Biochemist: An aspartate on a helix of our target, ferredoxin from Methanococcus maripaludis, faces the heavy-chain CDR-H3 loop of an antibody Fv.

The target sequence is: MTVEIIVDKEKCTGCGKCYDKCPKGPRIYKKDKDGKYYAFDVSDCHNCKICVAACPVGAIQVNLKRHILEKQVHKLKEKFQ

The starting Fv is: VH: QVQLQESGPGLVKPSETLSLTCTVSGFSDDYYNIHWVRQAPGKGLEWLGVIFSYGYADYNTPFTSRLTISVDTSKNQFSLKLSSVTAADTAVYYCARFSHSESNHWGQGTLVTVSS VL: EIVLTQSPDFQSVTPKEKVTITCRASQSVKYNLHWYQQKPDQSPKLLIKHASTLESGIPSRFSGSGSGTDFTLTINSLEAEDAATYYCQQGYDYPLTFGQGTKLEIK

Predicted complex (target, then binder):
């Protein structure tokens, strides 16, 4: 399982809430030359989706990418029910 | 207008637990952080740890066995507990909010003296 | 842990002169480096955030520059009220760390 974070640059206002509201924000999010945020490193992301909820313009998606053993995913889903 | 206020006993005996509360108000949403920073007399600033309003906490390495930071969001209160204190724990203790998107705020600080 | 080393530790300065304080990080903190002013018996006061952004209400004589590992705080025309201890602080990675401080006095 890997995490993918997508920031819609058209919607992003550069407000920095994704950076601020995530405990690992400085290690995940970075401001580009146009003042927009993007995820430069997702390895510390725990898929809590606080950044999705905190973004005032709905610019952020956090997806679990599966490349995998469906058996392992099914086992995790059962564990969290 | 964000406000932070530390409170707690100013004197703690060696080997006991130092307990402080940070009472907060004026935040614009429910996703905020509180950091604890201390300063021994005549010394520099030392970061102790952070907690987010949703419960995530992290601690400076030397304190991981002695320090607990917690939150009670129903009371807008953050707590610091440092166990097994010695004279080296004598310091002014600050709570602070750091923000990229808003202003930073520091409490006024509270001196805690560890003495018999 | 990212160590921040300030230089100088202490400086005595004549009013109206330019003052430069440096902060070197043991590894890159990108732009996540902040400068504080602290006067005796007061909480730290943020001057500069993210290397170069002047905080609201801070006089324009203060400026910051740098990125990665090398950062500079500049006071272009020192005022008497600028006598204080100055700290750099990195917010890039936990544990957050401060420089050891630079005490600035007025001659």
């Amino acid at each position: 399982m890997t995490v993918e974070i997508i920031v819609d640059k058209e919607k992003c206002t550069g407000c920095g809430k994704c950076y601020d509201k995530c405990p690992k924000g400085p290690r995940i999010y970075k401001k580009d030359k146009d003042g927009k945020y993007y995820a430069f490193d997702v390895s510390d992301c725990h898929n809590c989706k606080i950044c999705v909820a905190a973004c005032p313009v709905g610019a952020i998606q956090v997806n679990l990418k599966r490349h995998i053993l469906e058996k392992q995913v099914h086992k995790l889903k059962e564990k969290f029910q | 207008q964000v406000q932070l206020q530390e409170s707690g006993p100013g004197l703690v005996k060696p080997s006991e637990t130092l307990s402080l509360t940070c009472t907060v108000s004026g935040f614009s949403d429910d996703y905020y952080n509180i950091h604890w920073v201390r300063q021994a007399p005549g010394k520099g600033l030392e970061w102790l740890g952070v907690i987010f309003s949703y419960g995530y906490a992290d601690y400076n390495t030397p304190f991981t066995s002695r320090l607990t930071i917690s939150v009670d969001t129903s009371k807008n209160q953050f707590s610091l507990k440092l166990s097994s204190v010695t004279a080296a724990d004598t310091a002014v203790y600050y709570c602070a909010r750091f923000s990229h998107s808003e202003s930073n705020h520091w409490g006024q600080g509270t001196l805690v003296t560890v003495s018999s | 842990e990212i160590v921040l080393t300030q230089s100088p530790d202490f400086q005595s300065v004549t009013p109206k002169e330019k003052v430069t304080i440096t902060c070197r990080a043991s590894q890159s903190v990108k732009y996540n480096l902040h400068w504080y002013q602290q006067k005796p018996d007061q909480s730290p006061k943020l001057l500069i955030k993210h290397a170069s952004t002047l905080e609201s209400g801070i006089p324009s004589r203060f400026s910051g520059s740098g990125s990665g590992t090398d950062f500079t705080l500049t006071i272009n025309s020192l005022e008497a009220e600028d006598a204080a201890t100055y700290y750099c602080q990195q917010g890039y990675d936990y544990p957050l760390t401060f420089g050891q401080g630079t005490k600035l006095e007025i001659k």

Structural biologist: Every structure and binding outcome here comes from a prediction, not a measurement. Numbering is sequential along each chain, and antibody residues are marked heavy or light.

Biochemist: Heavy Y31Q replaces a CDR-H1 tyrosine that lies against target Lys21, Ile50 and Ala54 and hydrogen-bonds to Lys21 through its backbone. Does it hurt binding?

Structural biologist: Yes, predicted binding weakens, and no reliable pose emerges. Glutamine probably cannot cover that patch as a ring does.

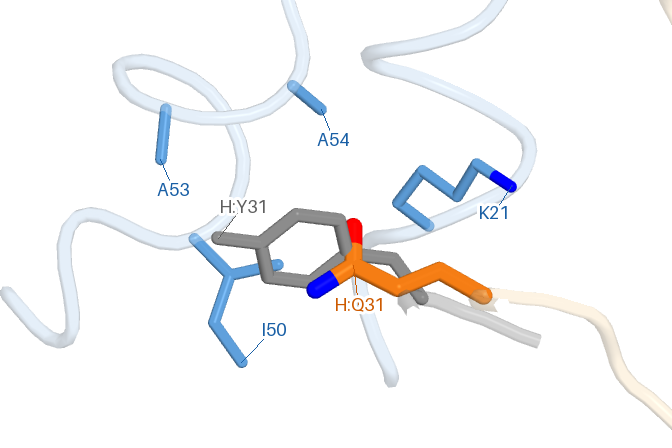
Heavy Y31Q, with the old side chain gray, the new one orange, and target Lys21, Ile50 and Ala54 blue. In every panel, a dashed line is a polar contact in that particular model; some don't hold up in repeat predictions, and the text doesn't count them.

Biochemist: Heavy N33Y enlarges a CDR-H1 residue that only grazes target Asp20. Is affinity left intact?

Structural biologist: No, predicted affinity drops sharply. The pose is uncertain, but a ring may crowd this spot.

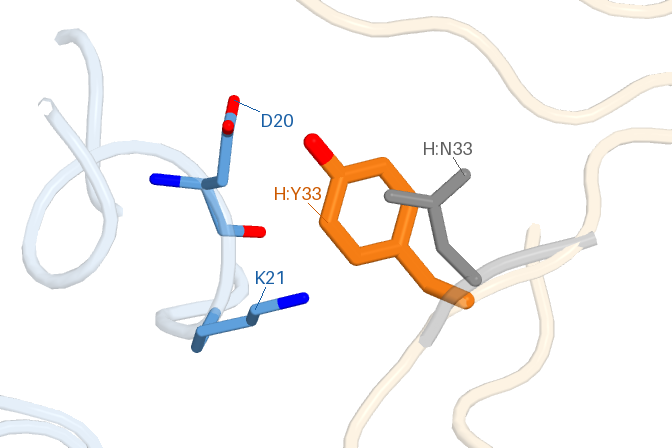
Heavy N33Y, overlaid on the parent's pose, near target Asp20 and Lys21.

Biochemist: In CDR-H2, heavy Y56H changes a ring resting on target Pro23. Does that favour binding or disfavour it?

Structural biologist: The prediction disfavours it. Proline stacks well against aromatic faces, and histidine's is perhaps too small and polar.

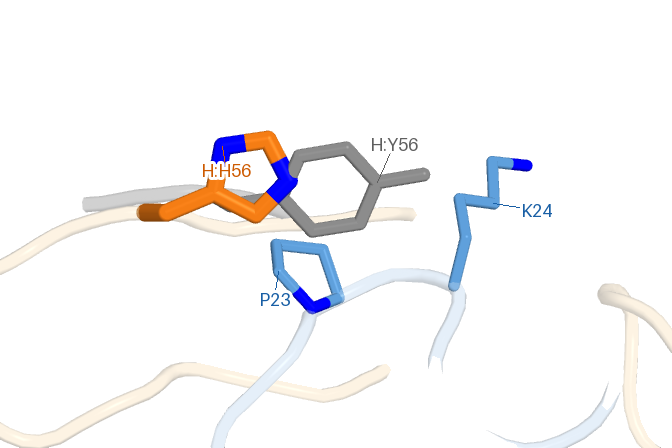
Heavy Y56H beside target Pro23 and Lys24.

Biochemist: Nearby, heavy Tyr54 touches target Pro23 and Ile50 and hydrogen-bonds to the Lys21 backbone. Does heavy Y54W hurt?

Structural biologist: Yes, it hurts modelled binding. Tryptophan is still aromatic, so the missing hydroxyl or the different shape may be responsible.

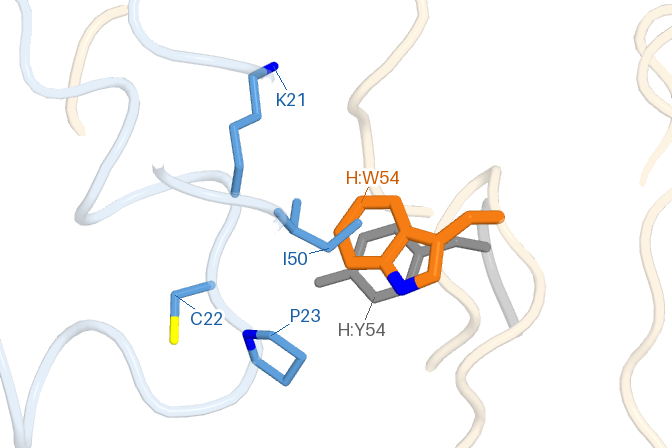
Heavy Y54W with target Lys21, Pro23 and Ile50.

Biochemist: Heavy His100 in CDR-H3 contacts target Tyr19, Asp20 and Tyr37, while light Asp93 in CDR-L3 forms a salt bridge with target Arg27. Does affinity survive heavy H100Q/light D93N?

Structural biologist: No, computed affinity drops. Losing either the ring or the charge could matter, and this variant cannot separate them.

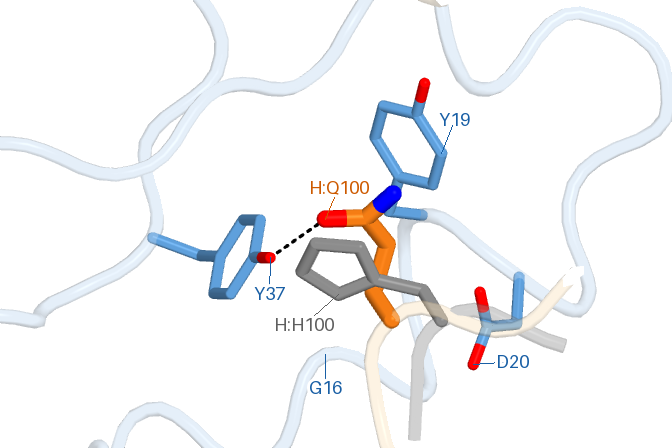
Heavy H100Q among target Tyr19, Asp20 and Tyr37.

Biochemist: Heavy Y54N/S99A removes a ring from target Pro23 and a CDR-H3 hydroxyl bonded to target Asp20. Favourable or unfavourable?

Structural biologist: Unfavourable for predicted binding. Both packing and hydrogen bonding may suffer, in unknown shares.

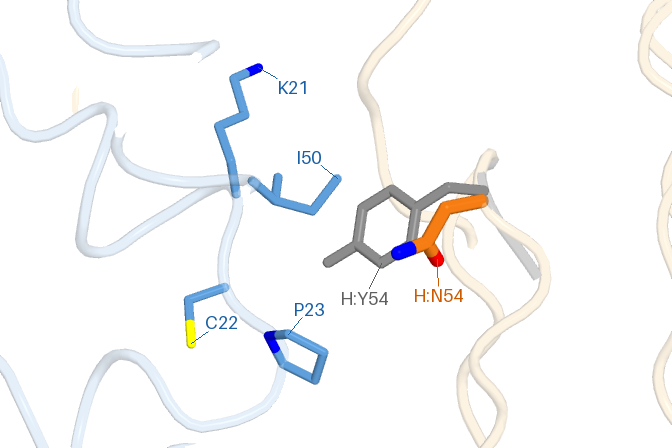
Heavy Y54N, overlaid on the parent's pose, near target Lys21, Pro23 and Ile50.

Biochemist: Heavy N33R/light Y92W changes the asparagine near target Asp20 and a CDR-L3 tyrosine lying on target Pro26. Does binding suffer?

Structural biologist: Yes, badly, according to the model, which finds no dependable pose. Two larger side chains may be hard to accommodate.

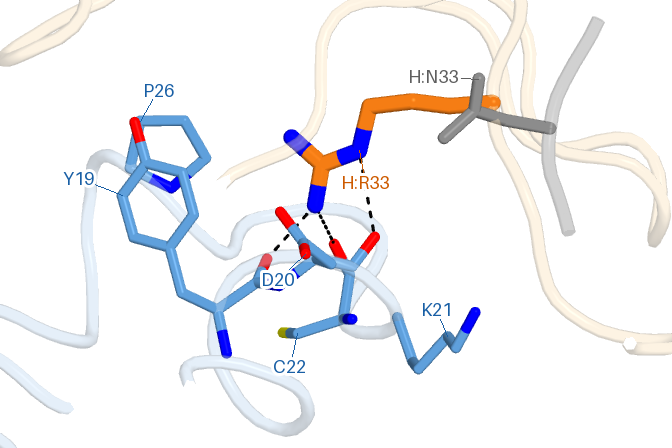
Heavy N33R near target Tyr19, Asp20 and Pro26.

Biochemist: Heavy Phe52 in CDR-H2 covers target Lys21, Cys22 and Pro23. Does heavy F52H/light Y92F, which also alters the ring on target Pro26, preserve affinity?

Structural biologist: No, predicted affinity falls. Histidine may be too polar for that surface, though the lost light-chain hydroxyl could contribute.

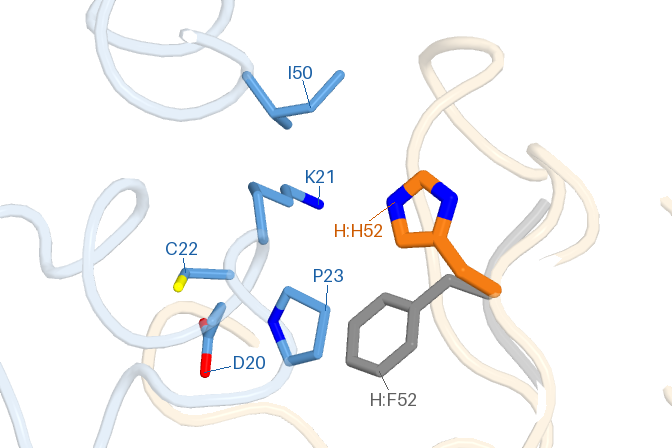
Heavy F52H, overlaid on the parent's pose, against target Lys21, Cys22 and Pro23.

Biochemist: Heavy S99R puts a positive charge where serine hydrogen-bonds to target Asp20. Does it favour binding or disfavour it?

Structural biologist: It strongly disfavours modelled binding. Although the charges are opposite, arginine is probably too long for a contact made at serine's reach.

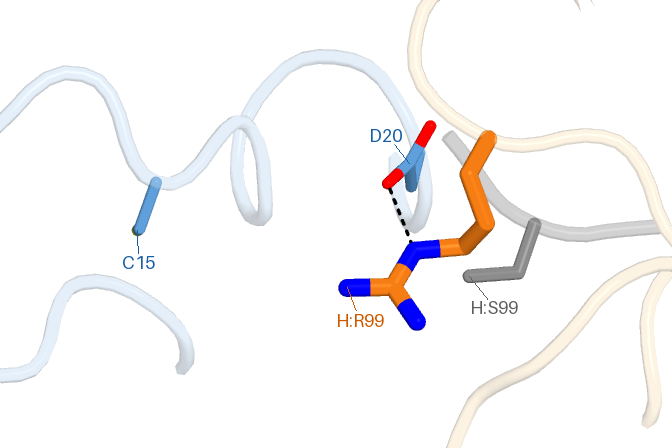
Heavy S99R with target Cys15 and Asp20.

Biochemist: Heavy F52M/S101K replaces the ring over target Pro23 and another CDR-H3 serine, which holds target Asp20 by backbone and side chain. Does it hurt?

Structural biologist: Yes, the predicted loss is large. Methionine lacks a flat face, and lysine may disrupt the close hydrogen bonding; either could be at fault.

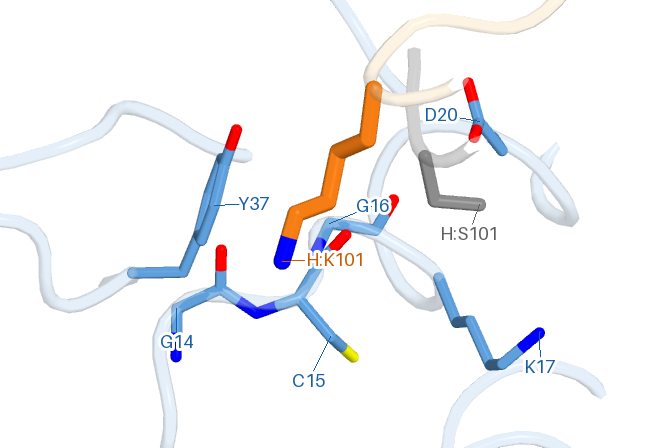
Heavy S101K, overlaid on the parent's pose, near target Gly16, Lys17 and Asp20.

Biochemist: Does heavy N33R alone, at that glancing contact with target Asp20, leave affinity intact?

Structural biologist: No, computed affinity drops, again perhaps through crowding. The loss is smaller than when light Y92W accompanies it, suggesting the tryptophan adds a cost there.

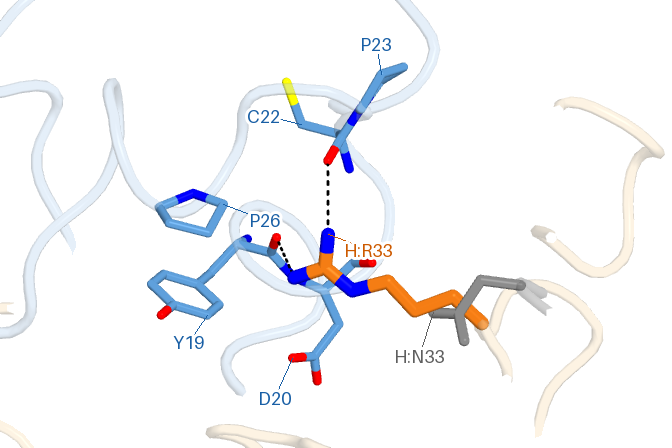
Heavy N33R with target Asp20, Pro23 and Pro26.

Biochemist: Heavy Y31R/F52L removes two rings that both lean on target Lys21. Which way does binding go?

Structural biologist: Steeply down, in the prediction. Lost aromatic packing and a positive charge beside that lysine are both plausible causes.

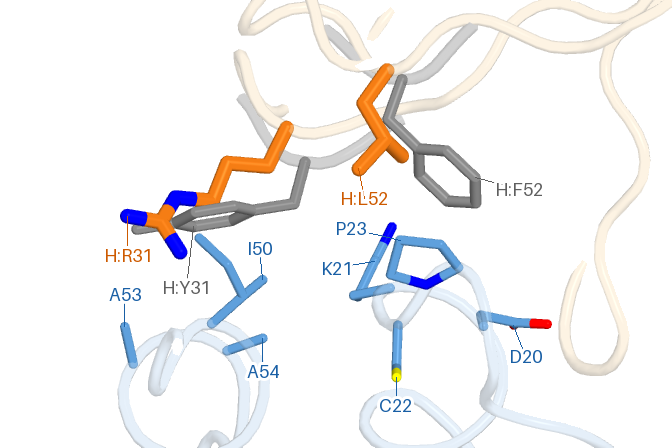
Heavy Y31R/F52L, overlaid on the parent's pose, around target Lys21, Pro23 and Ile50.

Biochemist: Light K30L changes a CDR-L1 lysine that just brushes target Phe40. Does it hurt binding?

Structural biologist: No, it is predicted to help, and this variant becomes the parent. The leucine settles against target Lys30, so it may replace charge repulsion with nonpolar contact. Elsewhere, heavy Tyr56 reaches target Lys24 and His46, and heavy Asp58 pairs with Lys24. In exchange, heavy Asp29 loses target Lys17, heavy Tyr31 loses target Ile50, and light Asn32 loses target Tyr19.

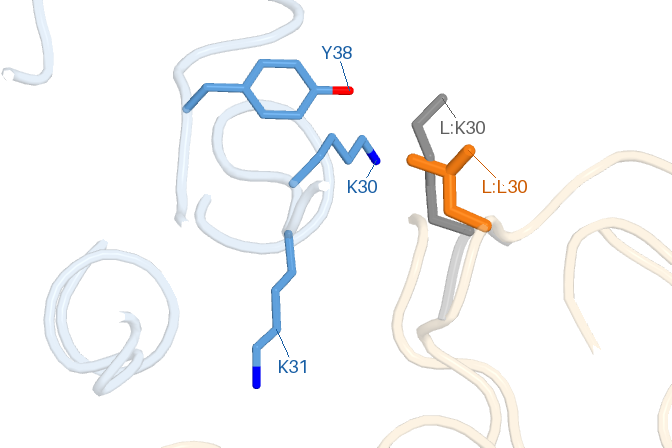
Light K30L, with the old binder overlaid on the new pose, near target Lys30, Lys31 and Tyr38.

Biochemist: Heavy F52N/light L30I changes the ring over target Pro23 and that leucine against target Lys30. Does affinity hold?

Structural biologist: No, predicted affinity falls far below the new parent's. I suspect the lost ring, as the more drastic change, but neither mutation is isolated.

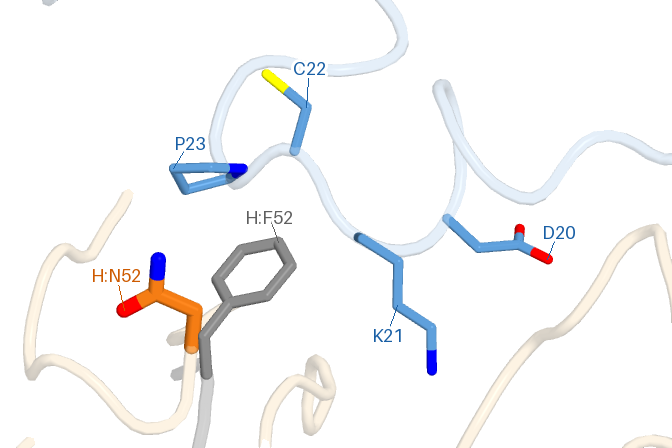
Heavy F52N beside target Lys21, Cys22 and Pro23.

Biochemist: Heavy Asn33 still scarcely reaches target Asp20. On this parent, does heavy N33Y favour binding or disfavour it?

Structural biologist: It disfavours computed binding. The tyrosine does hydrogen-bond to Asp20, and heavy Tyr31 and His100 gain packing. But heavy Phe52 comes off target Lys21 and Cys22, and heavy Tyr56 loses a hydrogen bond to target Lys24. Fitting the ring in seems to cost more than it returns.

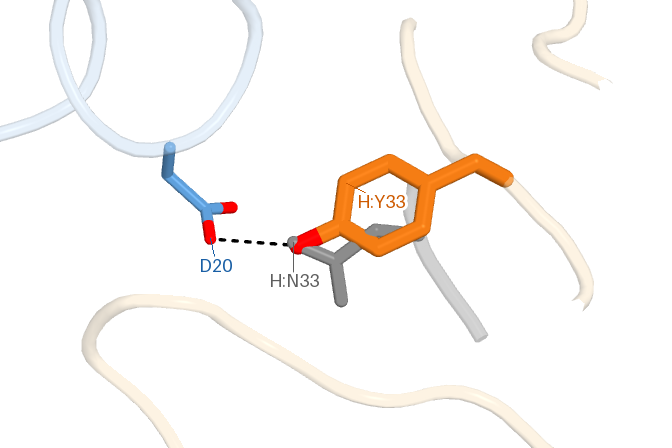
Heavy N33Y with target Asp20.

Biochemist: Heavy F52R/H100W replaces the ring over target Pro23 and the histidine that lies on target Gly16 and Tyr19 and bonds to Asp20 and Tyr37. Is that harmful?

Structural biologist: Yes, modelled binding is much weaker, with no trustworthy pose. Arginine may be repelled by target Lys21, and tryptophan may not reproduce histidine's hydrogen-bond geometry.

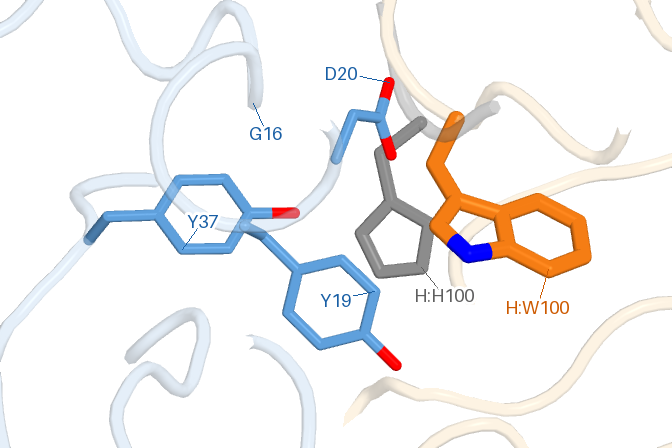
Heavy H100W among target Gly16, Tyr19, Asp20 and Tyr37.

Biochemist: Light D93N alone gives up the salt bridge to target Arg27. Does it leave affinity intact?

Structural biologist: Predicted affinity actually increases, so the mutation joins the parent. Asparagine rests against Arg27. The contacts lost with light K30L return, while heavy Tyr56's added packing and heavy Asp58's salt bridge go. That exchange does not clearly explain the gain. It does point to heavy H100Q as the liability in the earlier pair, although the parent differs.

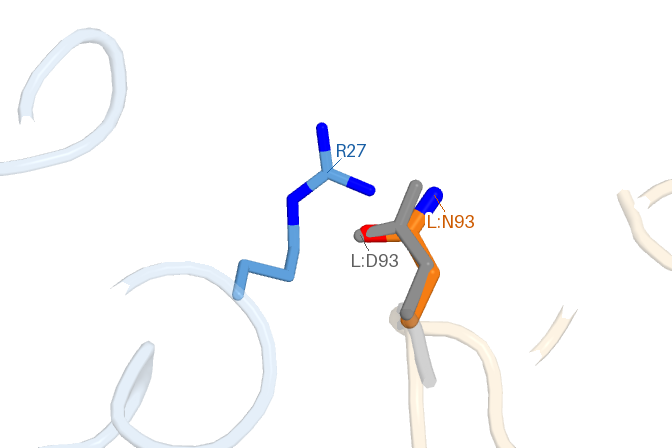
Light D93N, with the old binder overlaid on the new pose, beside target Arg27.

Biochemist: Light His50 in CDR-L2 touches and hydrogen-bonds to target Tyr19, and light Gly91 in CDR-L3 hardly meets target Pro26. Does light H50I/G91D favour binding or disfavour it?

Structural biologist: It strongly favours predicted binding, and both mutations are kept. Light Asp91 now lies against target Tyr19, hydrogen-bonding through both backbone and side chain, while light Asn32 lets go of it. Light Ile50 meets target Lys31, and light Tyr31 reaches target Lys33. Heavy Tyr56 and Asp58 regain their contacts with target Lys24, and heavy Arg97 no longer sits near the like charge of target Lys21, though heavy Asp29 loses target Lys17. A better hold on Tyr19 may underlie the gain, but the credit belongs to the pair.

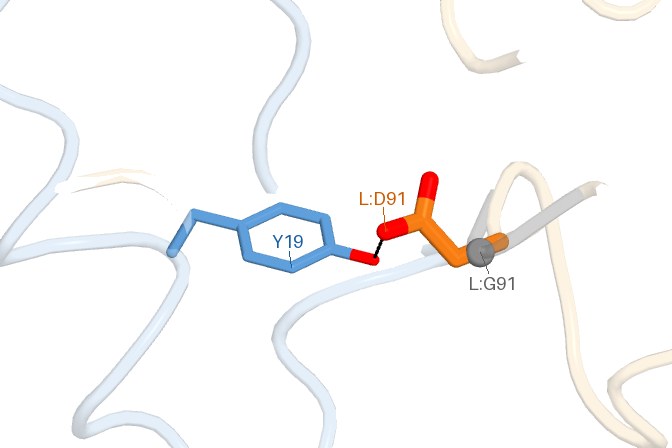
Light G91D, with the old binder overlaid on the new pose, beside target Tyr19.

Biochemist: Which design comes out best overall?

Structural biologist: The one carrying light K30L/H50I/G91D/D93N. It has a confidently modelled interface and is predicted to bind far better than the start.

Its sequence is: VH: QVQLQESGPGLVKPSETLSLTCTVSGFSDDYYNIHWVRQAPGKGLEWLGVIFSYGYADYNTPFTSRLTISVDTSKNQFSLKLSSVTAADTAVYYCARFSHSESNHWGQGTLVTVSS VL: EIVLTQSPDFQSVTPKEKVTITCRASQSVLYNLHWYQQKPDQSPKLLIKIASTLESGIPSRFSGSGSGTDFTLTINSLEAEDAATYYCQQDYNYPLTFGQGTKLEIK

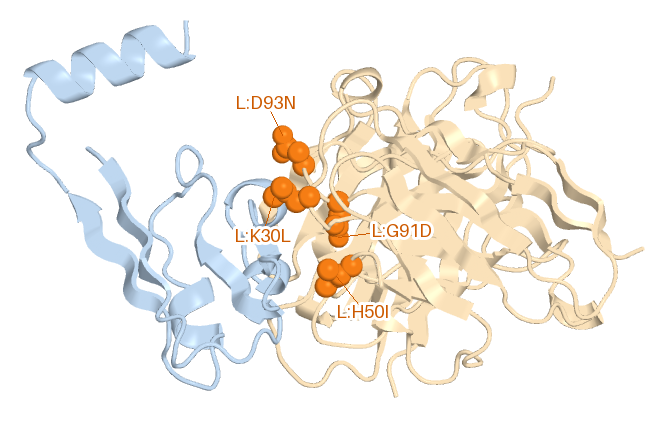
The final complex, with the target pale blue, the binder pale orange, and side chains that differ from the start as orange spheres.

Biochemist: So what does this target want from a binder?

Structural biologist: The predictions favour aromatic rings over the patch formed by target Lys21, Pro23 and Ile50, supplied by heavy Tyr31, Phe52, Tyr54 and Tyr56. Around target Asp20 they favour short hydrogen-bonding side chains, heavy Ser99 and Ser101, with heavy His100 reaching target Tyr19 and Tyr37. Acidic heavy Asp29, Asp58 and Glu102 pair with target Lys21, Lys24 and Lys17, respectively.

On the light chain, they favour leucine at 30, neutral asparagine at 93, and isoleucine at 50 together with aspartate at 91. They argue against enlarging heavy Asn33, replacing the heavy-chain rings, or pushing long, positive side chains towards target Asp20.